Editing a minibinder against an SRPBCC family protein

The target is an SRPBCC family protein from an unclassified Brevibacterium, possibly a single domain of it.

Target sequence: MTTTEEFPDFVYVTYIRATPQQVWDALTDPEITQRYWDGVAVVSDWQVGSSWAHHKGGPDGKADVWGKILETDPPRKLVFTFQPIDQDLEDEGSIASYLIEQSGEVVKLTVTHTNFADAGLHTGISKGWPAVLAGLKSYLETGQALPDDSWDMAVR

Starting binder sequence: SREEALRELEEFYELKHRGERSIREEAERLIEAGGDPEEVERSYSSELFFMERMLSRREERILERLQ

Predicted structure:
């Protein structure tokens, strides 16, 4: 695996009052992702070698990003490639991962994203993850995602 | 209300246009500073793609309230 030395790796750690399975399901179930991920349904069979895609506005919507599952160990770890839908799945994409670790009633979720092809991908993806993950935490802990204001702030 | 939706739409377009301009201006500065135009354009397109992605559902929801 090669990372570009020109763009720093993205690492984000958050703590969530939830079980590992609840966090896993919220990251992989298209019905749940829609509730906190600005209407995105994440669709995959979650098998190594399979694709996954983000469908805007629900599972029947247009896909705009996709990738390939590289590693899975539910409910603890998922590693996948990530690129715009117009890039061939066999091309080198950036690499994202979830690591879900439990201590008592708390999950430590670590999201990493590496191997960015250009500065704009690094910037865009780095702005999006905190909004996604704050929405995820809010949803799991309160039943409600964050309002659109968080996305407005993310693009600033 | 309809009045609230129109105000939100104005605020949304102001946000969107500011974001687009900021990204474009940075790309122009990089080219002026000697950056490779092809690399800068690729970076510009990538950043714009993710900004628009983060805003796309809000525009749709506001417009639905006006129709």
């Amino acid at each position: 695996m090669t990372t570009t030395e020109e763009f720093p790796d993205f690492v984000y750690v958050t703590y969530i009052r939830a079980t590992p399975q609840q966090v896993w399901d919220a990251l992989t179930d298209p019905e749940i992702t829609q509730r906190y991920w600005d209407g995105v349904a994440v669709v995959s069979d979650w098998q190594v070698g399979s694709s996954w895609a983000h469908h805007k506005g629900g599972p029947d919507g247009k896909a705009d990003v996709w990738g390939k599952i590289l590693e899975t160990d539910p409910p603890r770890k998922l590693v996948f490639t990530f690129q715009p839908i117009d890039q061939d799945l066999e091309d080198e994409g950036s690499i994202a991962s979830y690591l879900i670790e439990q201590s008592g009633e708390v999950v430590k979720l670590t999201v990493t994203h590496t191997n960015f092809a250009d500065a704009g991908l690094h910037t865009g993806i780095s702005k999006g993850w905190p909004a996604v993950l704050a929405g995820l935490k809010s949803y799991l802990e309160t039943g409600q995602a964050l309002p659109d204001d968080s996305w407005d702030m993310a693009v600033r | 209300s309809r009045e609230e939706a129109l105000r939100e739409l104005e605020e949304f377009y102001e946000l969107k246009h500011r974001g687009e301009r900021s990204i474009r201006e940075e790309a122009e500065r990089l080219i002026e500073a000697g950056g490779d135009p092809e690399e800068v354009e690729r970076s510009y397109s990538s950043e714009l793609f993710f900004m628009e992605r983060m805003l796309s559902r809000r525009e749709e929801r506001i417009l639905e309230r006006l129709q």

All the structures and binding outcomes here come from computation, and none has been measured.

Problem: With the starting design as the baseline, what do E47K and R57A do in the binder's second helix?

Solution: The variant ranks worse and is dropped. Binder E47 forms a salt bridge with target K127 and rests against G120 and T123, whereas K47 keeps only G120. A57 still touches target D38, as the arginine does. Putting a positive charge near the target's lysine is a plausible cost, although the paired edits cannot be separated.

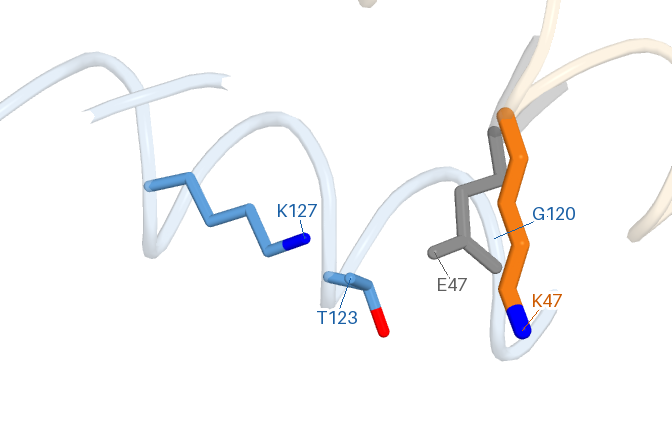
E47K, with the old side chain in gray, the new one in orange, and target G120, T123 and K127 in blue. Here and below, any dashes link polar atoms that lie close in one sampled model; a bond that most other predictions lack is treated as absent in the text.

Problem: What happens with L15F in the binder's first helix and R58S in its second?

Solution: The ranking is about the same, so the baseline stays. F15 leans on target R156 instead of D152 and V155. S58 replaces the salt bridge to target D152 with a hydrogen bond and no longer reaches D148. Binder L55 picks up target D152, so gains and losses may roughly cancel.

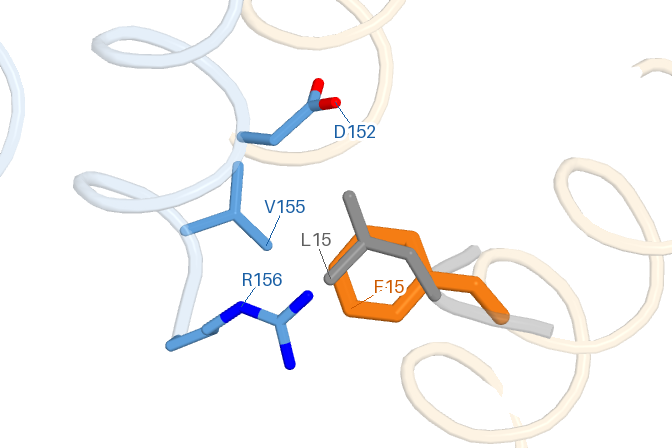
L15F beside target D152, V155 and R156.

Problem: How does the binder fare with S22R in the first helix and R58H in the second?

Solution: The modelled interaction gets stronger, and both edits enter the baseline. Binder S22 has no lasting contact, but the longer arginine hydrogen-bonds to the backbone of target V155, despite lying near the positive K127. H58 stays against target D148 and D152, trading the salt bridge with D152 for a hydrogen bond. The added reach at position 22 may explain the gain, but neither edit is tested alone.

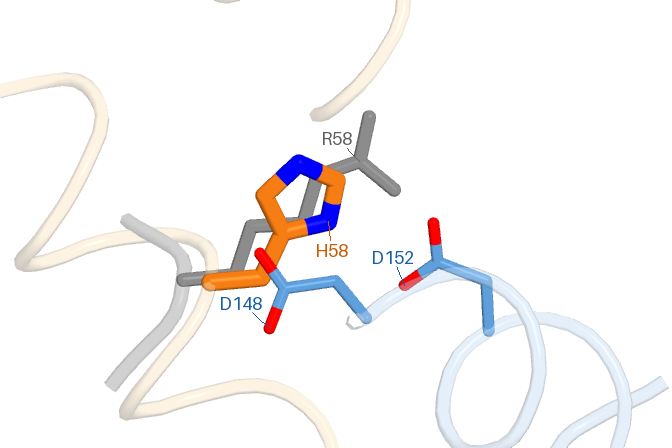
R58H with target D148 and D152.

Problem: What comes of S46N and R57G, both in the binder's second helix?

Solution: This variant ranks better and becomes the baseline. Like the serine before it, N46 hydrogen-bonds to target D118 and lies against G120 and L121. G57 only grazes target D38 and K56. Meanwhile, binder S43 gains contact with target D118, and binder R61 recovers a salt bridge to target D38 that the previous edits had cost it. Removing R57 may leave that aspartate freer for R61, though either edit could be responsible.

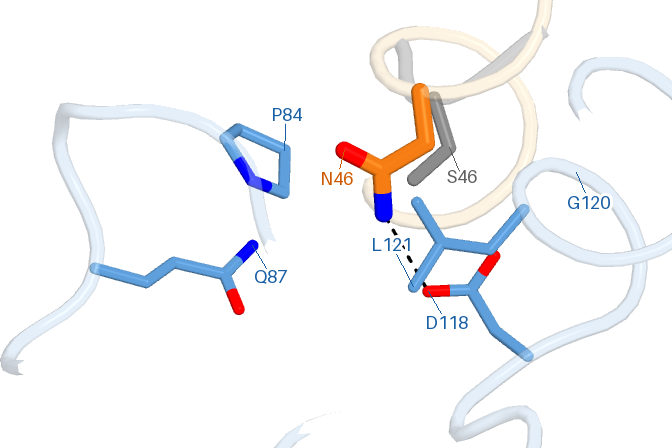
S46N among target P84, Q87, D118, G120 and L121.

Problem: What if the same binder positions change again, through N46W and G57N?

Solution: The modelled interaction gets much weaker, and the baseline keeps N46 and G57. Tryptophan extends to target F82 and P84 but gives up the hydrogen bond to D118, while binder F49 loses target P84. N57 adds hydrogen bonds to target D38. The bulky ring may be crowding its neighbours, a reminder that new contacts can come at the expense of existing ones.

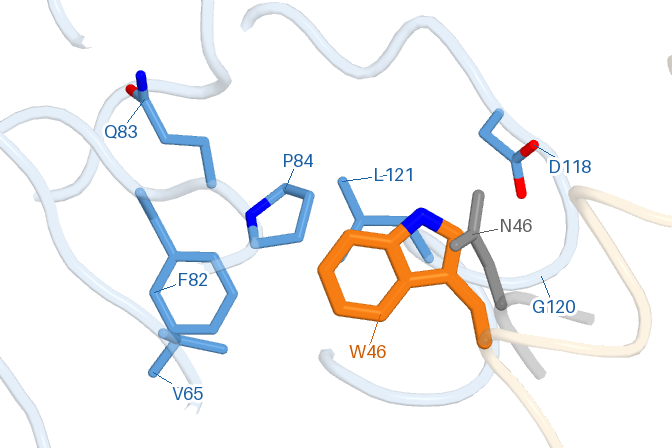
N46W with nearby target residues, including F82, P84, D118 and L121.

Problem: How do R22N in the binder's first helix and F50N in its second affect the design?

Solution: It ranks far worse, and the edits are discarded. In the baseline, binder F50 sits in a hydrophobic patch made of target V65, F82, L121, G124 and I125, and binder R22 bonds to the target backbone. The variant cannot be placed reliably, so its contacts are unknown. A small polar amide is probably a poor substitute for the ring, although R22N may contribute.

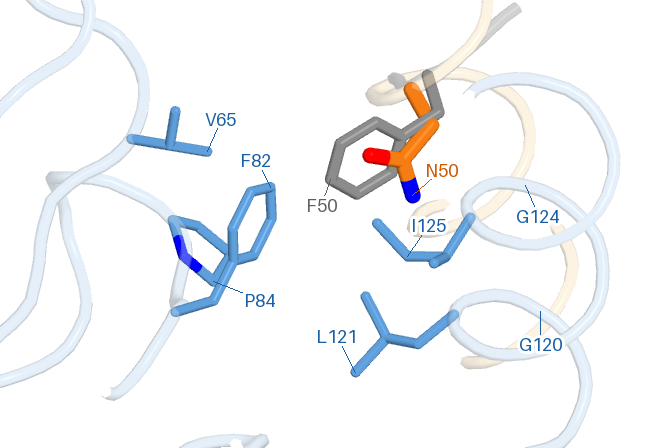
F50N and the target region around V65, F82, L121 and I125.

Problem: What is the effect of F12L and R29A, both in the binder's first helix?

Solution: The predicted interaction is essentially unchanged, and neither edit is kept. Binder position 12 only skims target D152 with either side chain, and position 29 has no persistent partner on the target before or after. Both seem too peripheral for these edits to matter much.

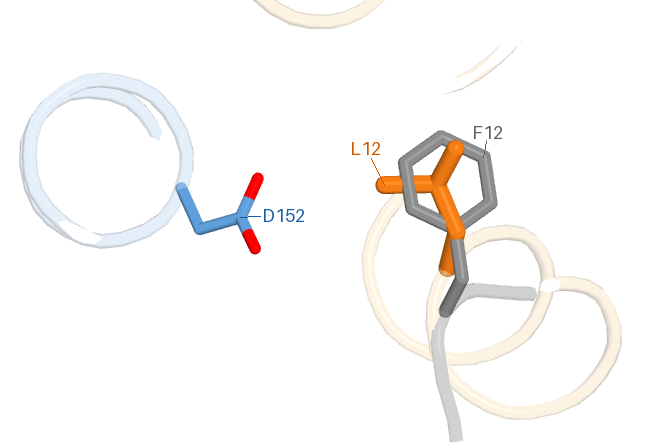
F12L near target D152.

Problem: What does the binder's first-helix edit L15F do when paired with F50Q in the second helix?

Solution: The pair is expected to hurt badly, so the baseline stands. F15 keeps the leucine's current contacts with target D152, V155 and R156. Q50 touches only target G124, losing V65, F82, L121 and I125. Since L15F appeared earlier in a neutral variant, the likelier cause is polar glutamine leaving the hydrophobic patch poorly covered.

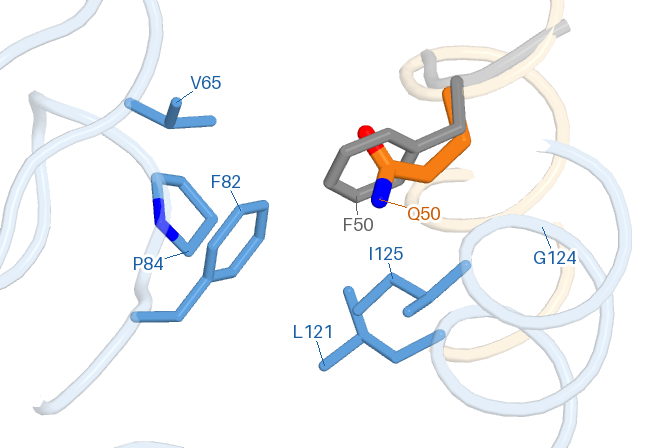
F50Q with target V65, F82, P84, L121, G124 and I125.

Problem: What about G35A in the binder's loop together with E52Y in its second helix?

Solution: The variant ranks about level with the baseline and is not adopted. Neither position engages the target consistently, with old or new side chains. Binder H58 gains some contact with target D152, but no clear benefit follows.

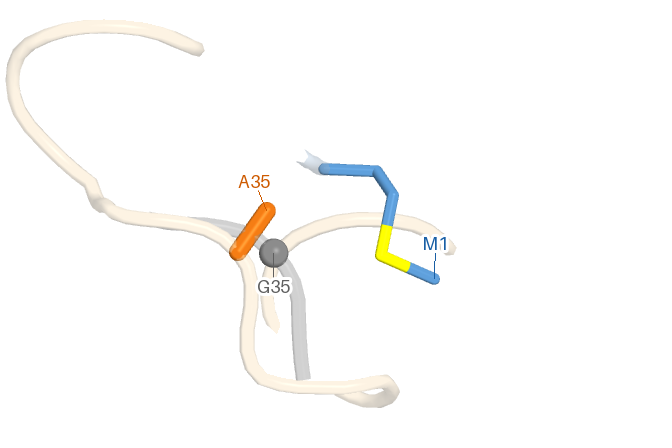
G35A shown with target M1.

Problem: Where do R22E in the first helix and S43A in the second leave the binder?

Solution: Its ranking hardly moves, and the baseline is retained. E22 loses the hydrogen bond to the backbone of target V155, but also removes a positive charge from beside K127. A43 still touches target D118, yet has no hydroxyl to bond with the G120 backbone. Relief of repulsion may offset these losses, or the hydrogen bonds may simply be worth little.

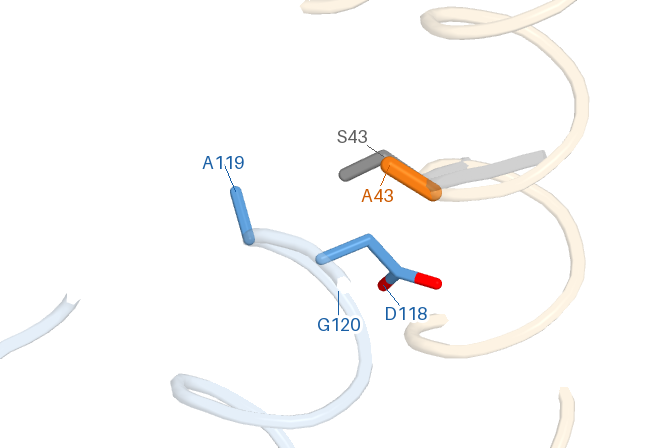
S43A next to target D118, A119 and G120.

Problem: What follows from L15W in the binder's first helix and F50L in its second?

Solution: The modelled interaction gets weaker, so both are set aside. W15 retains only target R156. L50 holds on to target L121 and G124 but misses V65, F82 and I125, and binder R53 and M54 lose contacts too. The penalty is smaller than in the variants with asparagine or glutamine here, suggesting that a hydrophobic side chain does part of the ring's job.

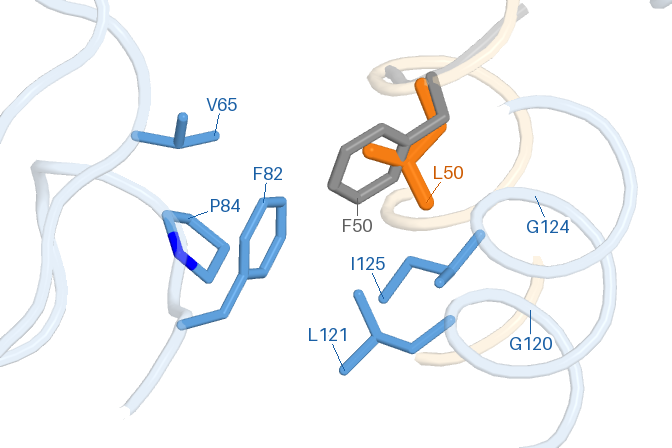
F50L amid target residues including V65, F82, L121, G124 and I125.

Problem: How does the binder's second helix respond to the adjacent edits F49A and F50I?

Solution: The result ranks far below the baseline and is not kept. Binder F49 normally covers target D64, V65 and P84, next to the patch under binder F50. No dependable bound arrangement emerges for the variant. Replacing both rings with smaller side chains probably removes too much hydrophobic surface, though each edit's share is unknown.

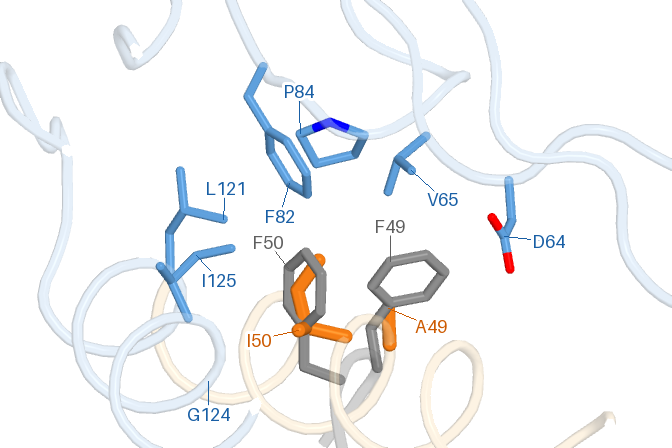
F49A and F50I with target residues including D64, V65, F82, P84 and L121.

Problem: What if F50I is combined with M54E, one turn along the same binder helix?

Solution: Predicted binding is much weaker, and the baseline carries on. Binder M54 lies against target K127, W151 and V155, a largely nonpolar setting where a glutamate could be costly to bury. With the F50 ring also gone, neighbouring hydrophobic contacts may fail together. This remains an inference, because the variant's position on the target is uncertain.

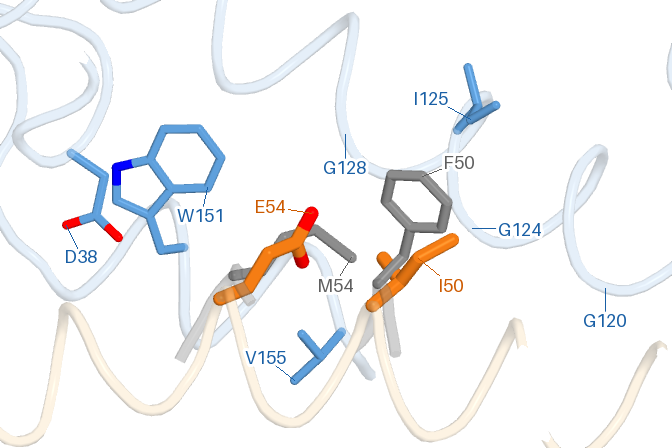
F50I and M54E, laid onto the baseline's pose, with target residues including G124, I125, W151 and V155.

Problem: What do L15M in the binder's first helix and L55E in its second bring?

Solution: They are expected to hurt, and neither is carried forward. M15 keeps target D152 but loses V155 and R156. E55 still meets target V155, now offering a charged side chain to a hydrophobic one, in a region that also holds the acidic D152. Either the lost contacts or that mismatch could account for the decline.

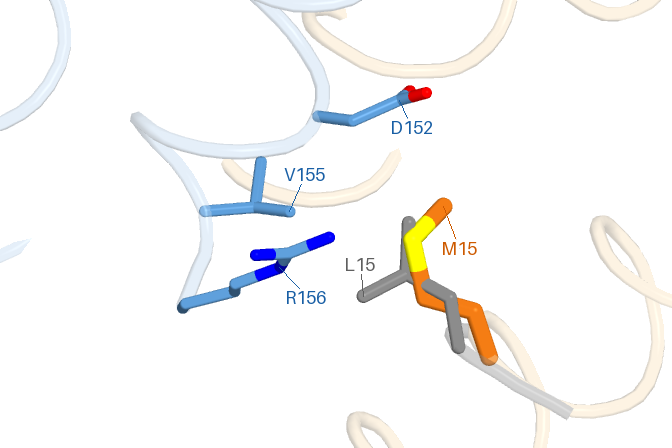
L15M alongside target D152, V155 and R156.

Problem: How do F49Y and F50R play out in the binder's second helix?

Solution: The variant ranks far worse, leaving the baseline in place. Its placement is too uncertain to read contacts from. Tyrosine preserves the ring at binder position 49, whereas arginine would bring a charge to the nonpolar patch around target L121 and I125. That makes F50R the more likely cause, without clearing F49Y.

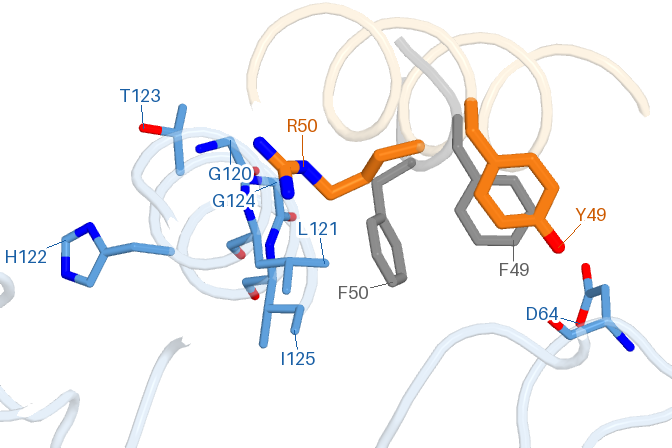
F49Y and F50R, laid onto the baseline's pose, with target D64 and G120 through I125.

Problem: What happens when the binder takes R22Y in its first helix and S43T in its second?

Solution: The modelled interaction becomes much weaker, and the edits are dropped. Y22 makes no sustained contact, and T43 touches target A119 in place of D118 and the G120 backbone. Both backbone hydrogen bonds disappear, but they also do in the neutral variant with R22E and S43A. Branched threonine may fit awkwardly, yet the contacts do not explain so large a drop.

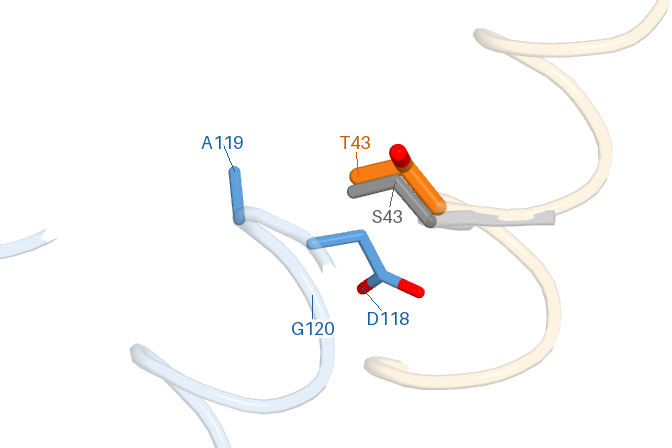
S43T beside target D118, A119 and G120.

Problem: What results from L15V in the binder's first helix and F50A in its second?

Solution: This pair ranks far worse, so the baseline is unchanged. The prediction settles on no trustworthy complex. Alanine is nonpolar, but its methyl group is presumably too small to span the patch from target V65 to I125. Shortening binder L15 may add to the loss.

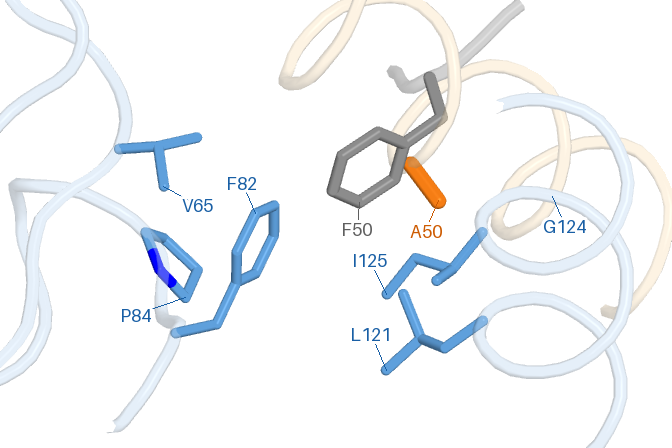
F50A with target V65, F82, P84, L121, G124 and I125.

The best design overall carries S22R, S46N, R57G and R58H. It ranks far better than the start, and its interface is predicted with confidence.

Final binder sequence: SREEALRELEEFYELKHRGERRIREEAERLIEAGGDPEEVERSYSNELFFMERMLSGHEERILERLQ

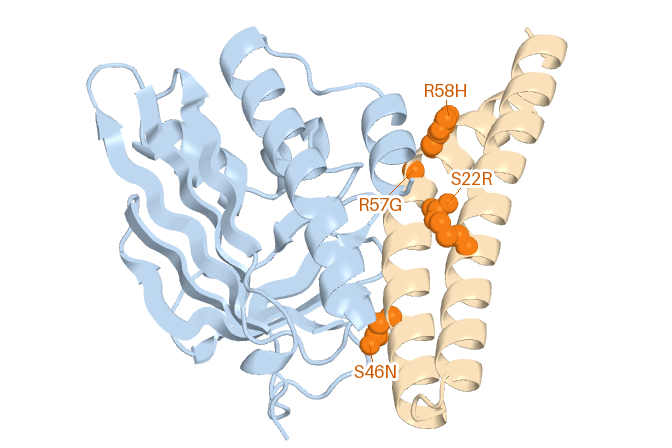
The whole final complex, with the target in pale blue, the binder in pale orange, and side chains that differ from the start as orange spheres.

The predictions favor a binder whose second helix presents a hydrophobic centre. The clearest preference is for phenylalanine at binder position 50, against target V65, F82, L121, G124 and I125. Every variant replacing it ranks worse, although each also carries another edit. Around it, the favored binder has aromatic F49 over target V65 and P84, M54 against target W151 and V155, and nonpolar L15, M51 and L55 around target V155.

At the rim, the predictions favor polar partners for the target's charged residues. Binder R42 and N46 engage target D118, binder R53 pairs with target D64, binder H58 hydrogen-bonds to target D152, and binder R61 bridges to target D38 and D148. Small residues suit binder positions 43 and 57, while binder R22 reaches the target backbone but appears replaceable.

As far as paired edits can show, the things to avoid in the binder are a smaller, polar or charged residue at 50, glutamate at 54 or 55, lysine at 47 near target K127, tryptophan at 46, and the combination of Y22 and T43.